Engineer: The target is the PI-PLC X-box domain of Saccharomyces cerevisiae 1-phosphatidylinositol 4,5-bisphosphate phosphodiesterase 1.

Target sequence: YSKPLNHYFIASSHNTYLLGKQIAETPSVEGYIQVLQQGCRCVEIDIWDGENGPVVCHGFLTSAIPLKTVIRVIKKYAFITSPYPLIISLEINCNKDNQKLASLIMREVLAEQLYFVGTRTDKLPSPRELKHKILLKSK

Starting minibinder: GKELYLYYKEVYKEMFDEFKEHAEKKGLDASFFTDESFDNFLKEVIFTEKAVTEEGKSLADYLEKFFNFLAKNVGPEIFPPAPSNN

Predicted complex (target, then binder):
Amino acid sequence: YSKPLNHYFIASSHNTYLLGKQIAETPSVEGYIQVLQQGCRCVEIDIWDGENGPVVCHGFLTSAIPLKTVIRVIKKYAFITSPYPLIISLEINCNKDNQKLASLIMREVLAEQLYFVGTRTDKLPSPRELKHKILLKSK
Amino acid sequence: GKELYLYYKEVYKEMFDEFKEHAEKKGLDASFFTDESFDNFLKEVIFTEKAVTEEGKSLADYLEKFFNFLAKNVGPEIFPPAPSNN
Repeated sequence: YSKPLNHYFIASSHNTYLLGKQIAETPSVEGYIQVLQQGCRCVEIDIWDGENGPVVCHGFLTSAIPLKTVIRVIKKYAFITSPYPLIISLEINCNKDNQKLASLIMREVLAEQLYFVGTRTDKLPSPRELKHKILLKSK
Repeated sequence: GKELYLYYKEVYKEMFDEFKEHAEKKGLDASFFTDESFDNFLKEVIFTEKAVTEEGKSLADYLEKFFNFLAKNVGPEIFPPAPSNN
């Protein structure tokens, strides 16, 4: 029960579980869209090696999807229902070249919304500065 | 040390109070949002000032724990907050 919540991280872990089962029969990124539309503040992305760069193939997806496609969906829907920070939990299962590409993809697509805790500032962000920001973490 | 712990406490308290106000504005049950339940969150997630400074956890880790705490304890219309309804 708590593991599916950590896996998807939606306010209602029961709803997350049901949405995850429904995704097996829907378009490949629909699960991320649905949970973000409900205001989910944490999502998990499992990054793997694909033939043409890093791919995602865990969680709500029925098959491997290019990482860039998933990140674009997350950007589009992250703040349509909530201004509070979105946490992306990354599980890195790809080689070093694809890790570098994944980093570039996330920086390029998320751009100004990406917040790097521990950057070169002596000042921690205020709660207001965290609104509409996306924070990355690894498992 | 102590400064980082107080920072996290302040960030979480501000968000906690915003969710309380959201629940009150929507006519939802806001009874969960008390000083005791906030202190229980701090106890469950951050046991001591020393633990915060020594465990090497990031702001993202503590925010995830805070959001999980809210998700476990309040209804889905309070957290995550629903879009402007009706």

Analyst: Every structure and outcome here is predicted, and none is measured.

Engineer: What comes of changing the binder's D to E at position 61 and P to H at position 80?

Analyst: Predicted binding is essentially unchanged, so the start remains the running best. The longer E61 still touches target K137 but loses the salt bridge. In the loop, H80 leaves target G39 for T81 and a hydrogen bond to the Q38 backbone. These changes may offset each other.

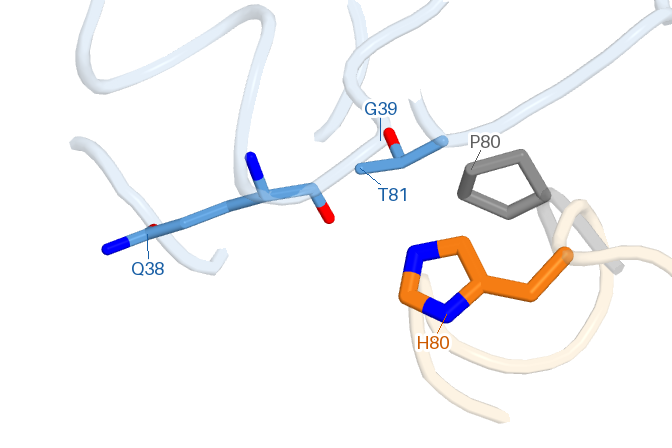
P to H at position 80 near target Q38, G39 and T81, with the old side chain gray, the new orange and target residues blue. The close-ups each come from a single predicted structure, whose polar contacts are dashed; the description keeps to bonds found in a majority of the models.

Engineer: What about Y to W at position 7?

Analyst: That variant ranks worse. In helix 1, tryptophan keeps tyrosine's contacts with target L124 and P125, including the hydrogen bond to the P125 backbone, and adds L130. But the binder shifts, separating its M15 from target P85 and its A60 from target I87. Accommodating the larger ring may cost packing elsewhere in this design.

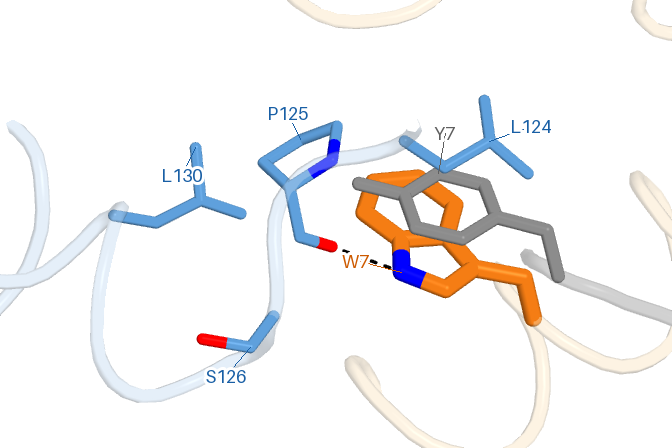
Y to W at position 7, beside target L124, P125 and L130.

Engineer: Suppose that mutation comes with A to T at position 51, D to S at position 61 and P to A at position 83?

Analyst: Predicted affinity decreases. W7 retains tyrosine's contacts, and position 51 stays off the interface. The short, neutral S61 gives up the salt bridge to target K137, while binder A83 gains a backbone hydrogen bond with target T81. No single mutation can be blamed.

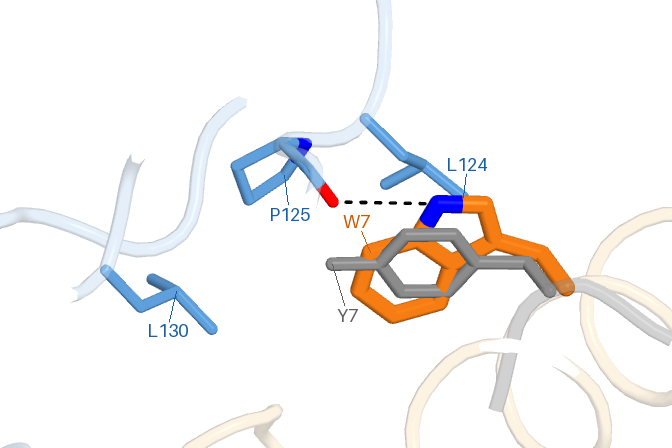
Y to W at position 7, with target L124, P125 and L130.

Engineer: And P to N at position 80 alone?

Analyst: It ranks about the same and is not kept. Proline rests against target G39, whereas asparagine only grazes Q38, G39 and T81, suggesting that the proline contact is dispensable.

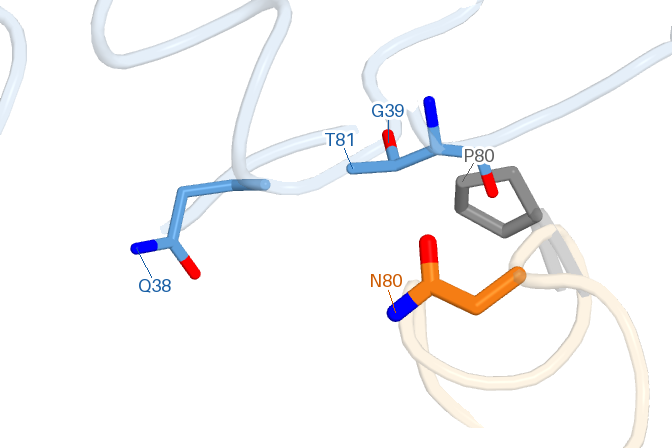
P to N at position 80, near target Q38, G39 and T81.

Engineer: How do Y to F at position 7 and E to Y at position 18 fare?

Analyst: Predicted binding is greatly reduced. No reliable pose emerges, so the new contacts are unknown. Phenylalanine lacks a hydroxyl to offer the target's P125 backbone, and tyrosine cannot reproduce E18's salt bridge with target K131. Either loss could matter.

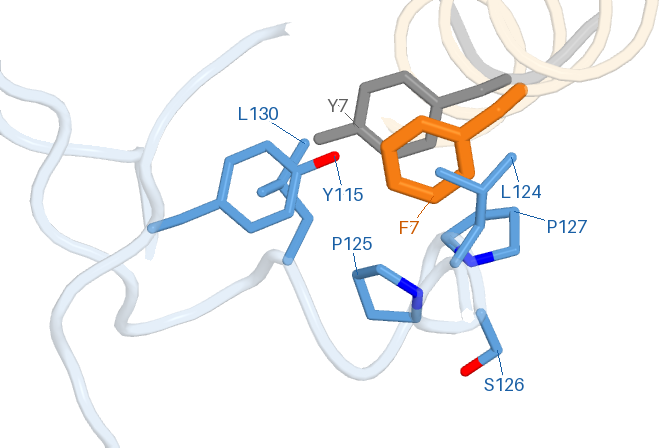
Y to F at position 7, with target L124, P125 and P127.

Engineer: What does A to H at position 60 do?

Analyst: It is predicted to impair binding. This helix 4 alanine sits against the hydrophobic target residues I87 and L135. Histidine may be too bulky or polar there, though its pose is too uncertain to tell.

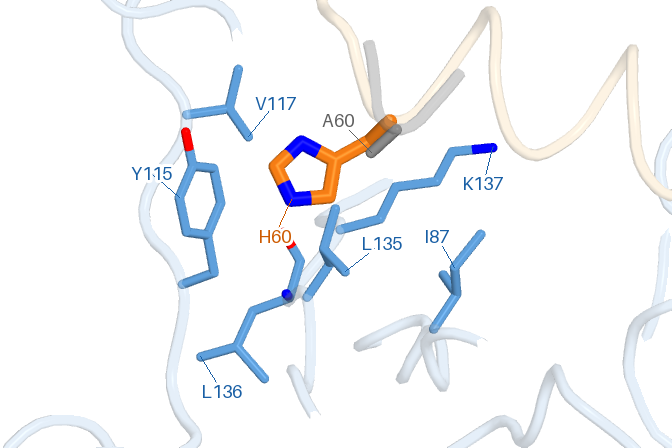
A to H at position 60, near target I87 and L135.

Engineer: And E to K at position 10?

Analyst: Predicted affinity increases, making this the running best. Neither side chain contacts the target steadily, and binder L59 loses target L135 as the pose shifts. The charge reversal might act at a distance, but the contacts don't explain the gain.

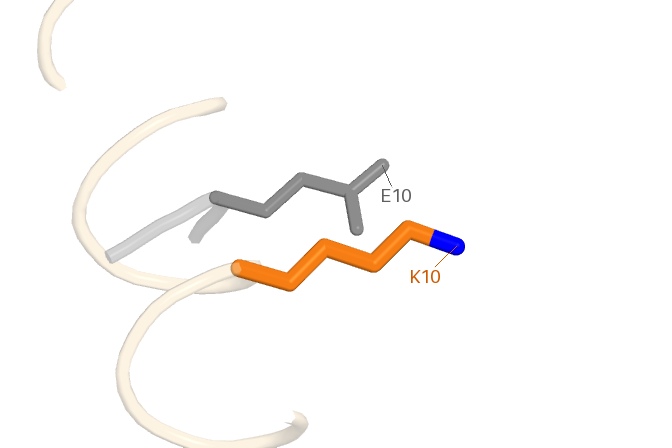
E to K at position 10, with no target residue close enough to show.

Engineer: Next, Y to W at position 7, L to I at position 28, P to F at position 80 and N to Q at position 86?

Analyst: This ranks far worse than the K10 design. W7 preserves tyrosine's contacts, F80 extends from target G39 to L5 and Q38, and positions 28 and 86 remain unengaged. The binder's L4, V11 and M15 lose target L124, L130 and Y84 respectively, so a displaced helix 1 may be responsible.

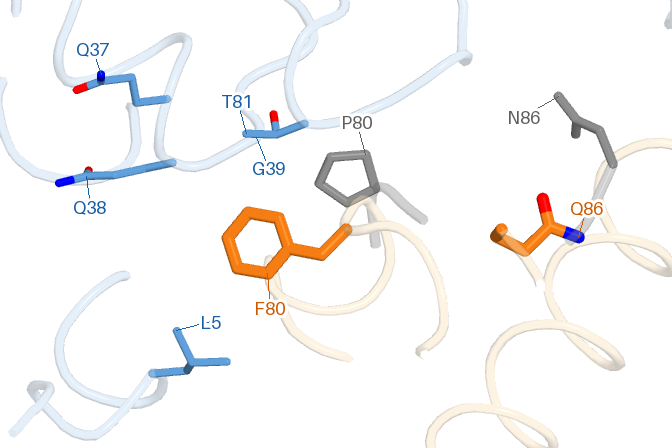
P to F at position 80 and N to Q at position 86, with target L5, Q38 and G39.

Engineer: What about Y to W at position 7 with A to S at position 30?

Analyst: Predicted binding holds roughly level, and neither is kept. W7 touches only target L124, losing the P125 hydrogen bond, while position 30 has no lasting contact either way. A new hydrogen bond from binder E64 to target N15 may help compensate.

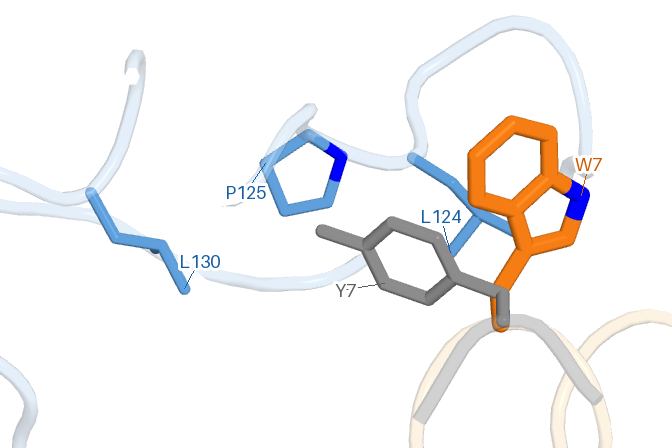
Y to W at position 7, near target L124, P125 and L130.

Engineer: How about K to E at position 50, E to K at position 77, P to Q at position 81 and N to S at position 85?

Analyst: Together they are predicted to diminish binding. Position 81 trades target Y84 for Y8. Of the previously unengaged positions, K77 brushes target L5 and F9, S85 brushes T81, and E50 stays clear. Binder M15 also loses target Y84 and P85, so looser packing on that loop is a plausible cause.

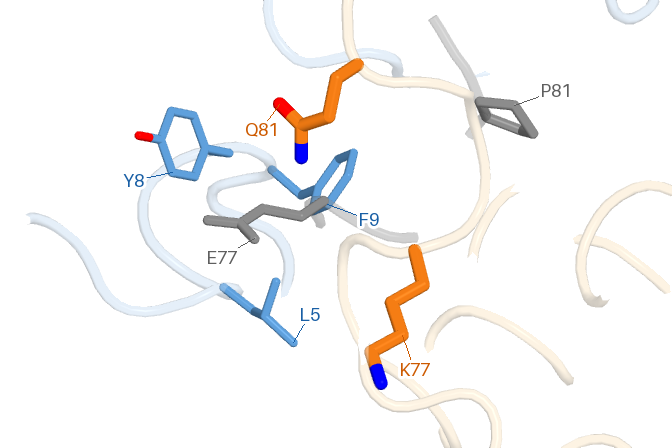
P to Q at position 81 and E to K at position 77, with target L5, Y8 and F9.

Engineer: And Y to W at position 7, K to A at position 26, I to V at position 78 and P to N at position 80?

Analyst: Predicted affinity decreases sharply. W7 lies against target T121 and L124, without the P125 hydrogen bond. Position 80 moves from target G39 to T81, V78 now skims Y84, and position 26 remains uninvolved. Binder L4, V11 and M15 again lose packing, which may explain the drop.

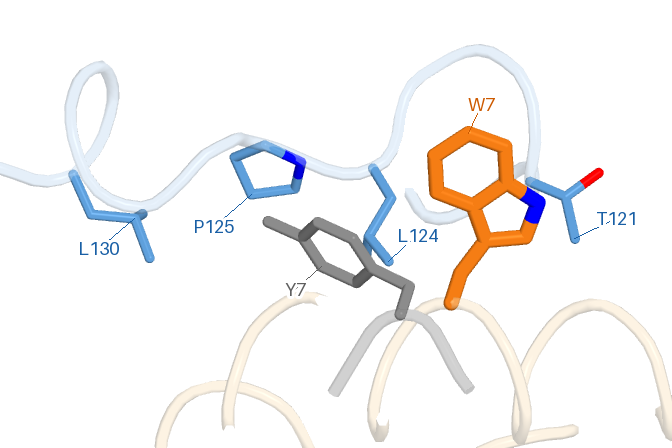
Y to W at position 7, with target T121, L124 and P125.

Engineer: What follows from Y to M at position 12 and L to I at position 70?

Analyst: Predicted binding is greatly improved, and both join K10 in the running best. Neither position holds a target contact before or after, so contacts offer no explanation. Flexible methionine in helix 1 and branched isoleucine in helix 4 might suit the binder's own packing, but their effects cannot be separated.

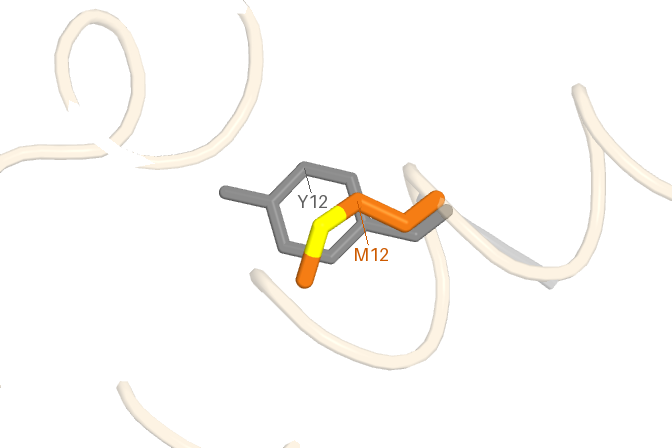
Y to M at position 12, with no target residue near enough to draw.

Engineer: Now Y to W at position 7, E to Q at position 44, D to E at position 61 and P to N at position 80?

Analyst: This set is predicted to boost binding, and all four carry forward. W7 keeps the hydrogen bond and packing at target P125 and L124 while reaching Y115, V117 and L130, a hydrophobic patch suited to a broad ring. E61 touches target K137 without the salt bridge, N80 exchanges G39 and S82 for T81, and position 44 stays clear. Binder E18 and H22 gain packing against target Y84. Tryptophan may fit better in this background, but nothing isolates its share.

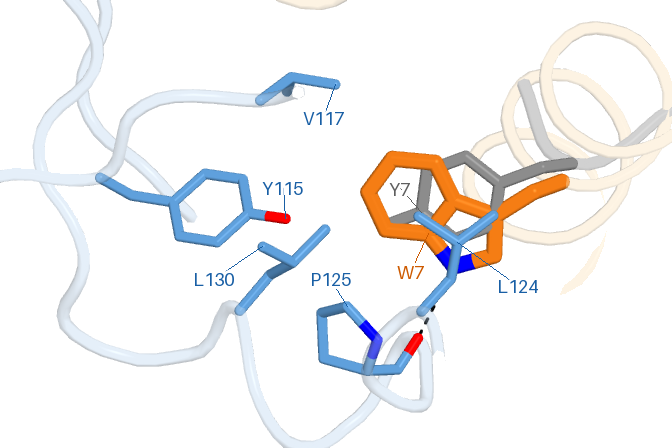
Y to W at position 7, among target Y115, V117, L124, P125 and L130.

Engineer: What of F to L at position 67 with P to Y at position 76?

Analyst: The ranking hardly moves, so the running best stands. The smaller L67 keeps target R41 but releases C42, P85 and I87. Y76 retains target C40 and adds G39.

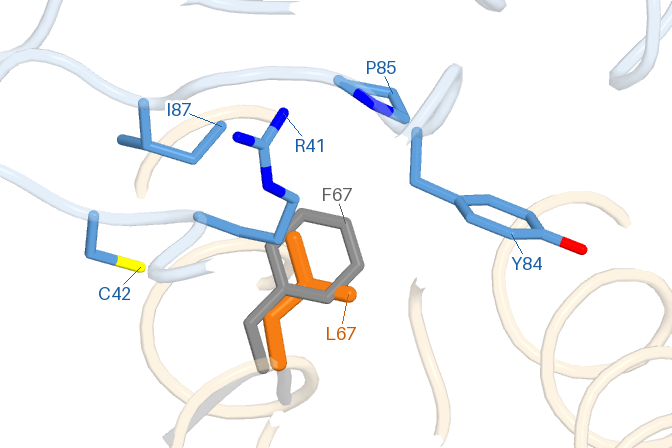
F to L at position 67, near target R41, C42, P85 and I87.

Engineer: And F to T at position 67?

Analyst: Predicted binding is about unchanged, and phenylalanine stays. Threonine likewise keeps only target R41, while binder N68 gains a hydrogen bond to the target's S12 backbone. The ring may matter less than its contacts suggest.

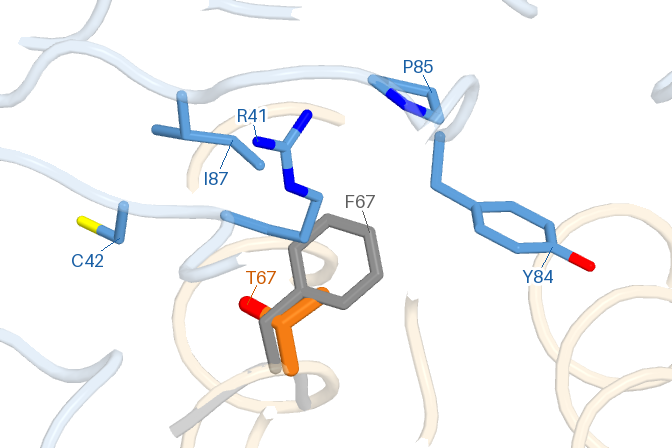
F to T at position 67, beside target R41, C42, P85 and I87.

Engineer: Which design is best overall?

Analyst: The one carrying W7, K10, M12, Q44, E61, I70 and N80, which ranks far better than the start and has a confidently predicted interface.

Its sequence: GKELYLWYKKVMKEMFDEFKEHAEKKGLDASFFTDESFDNFLKQVIFTEKAVTEEGKSLAEYLEKFFNFIAKNVGPEIFNPAPSNN

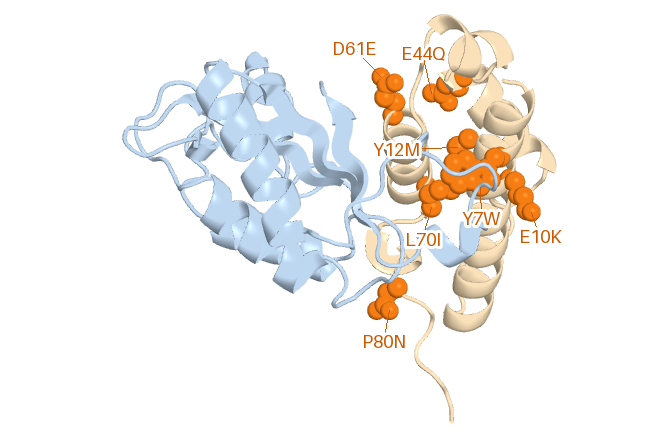
The final complex, with the target pale blue, the binder pale orange and mutated side chains as orange spheres.

Engineer: What does this target want from a binder?

Analyst: The predictions favor an aromatic hydrogen-bond donor at position 7, facing target L124 and P125, with tryptophan suiting only some backgrounds. The best design sets nonpolar V11, M15 and F19 against target P127, L130, Y84 and P85, and aliphatic L59, A60 and L63 against the surface around target I87 and L135. Acidic E18 and E64 pair with target K131 and K137. Lysine at position 10 is favored, as are M12 and I70 together, away from the interface. Position 67 tolerates smaller side chains, and position 80 accepts asparagine.

The predictions argue against histidine at position 60, against removing the position 7 donor and position 18 charge together, and against combinations that pull helix 1 off target L124, L130 and Y84.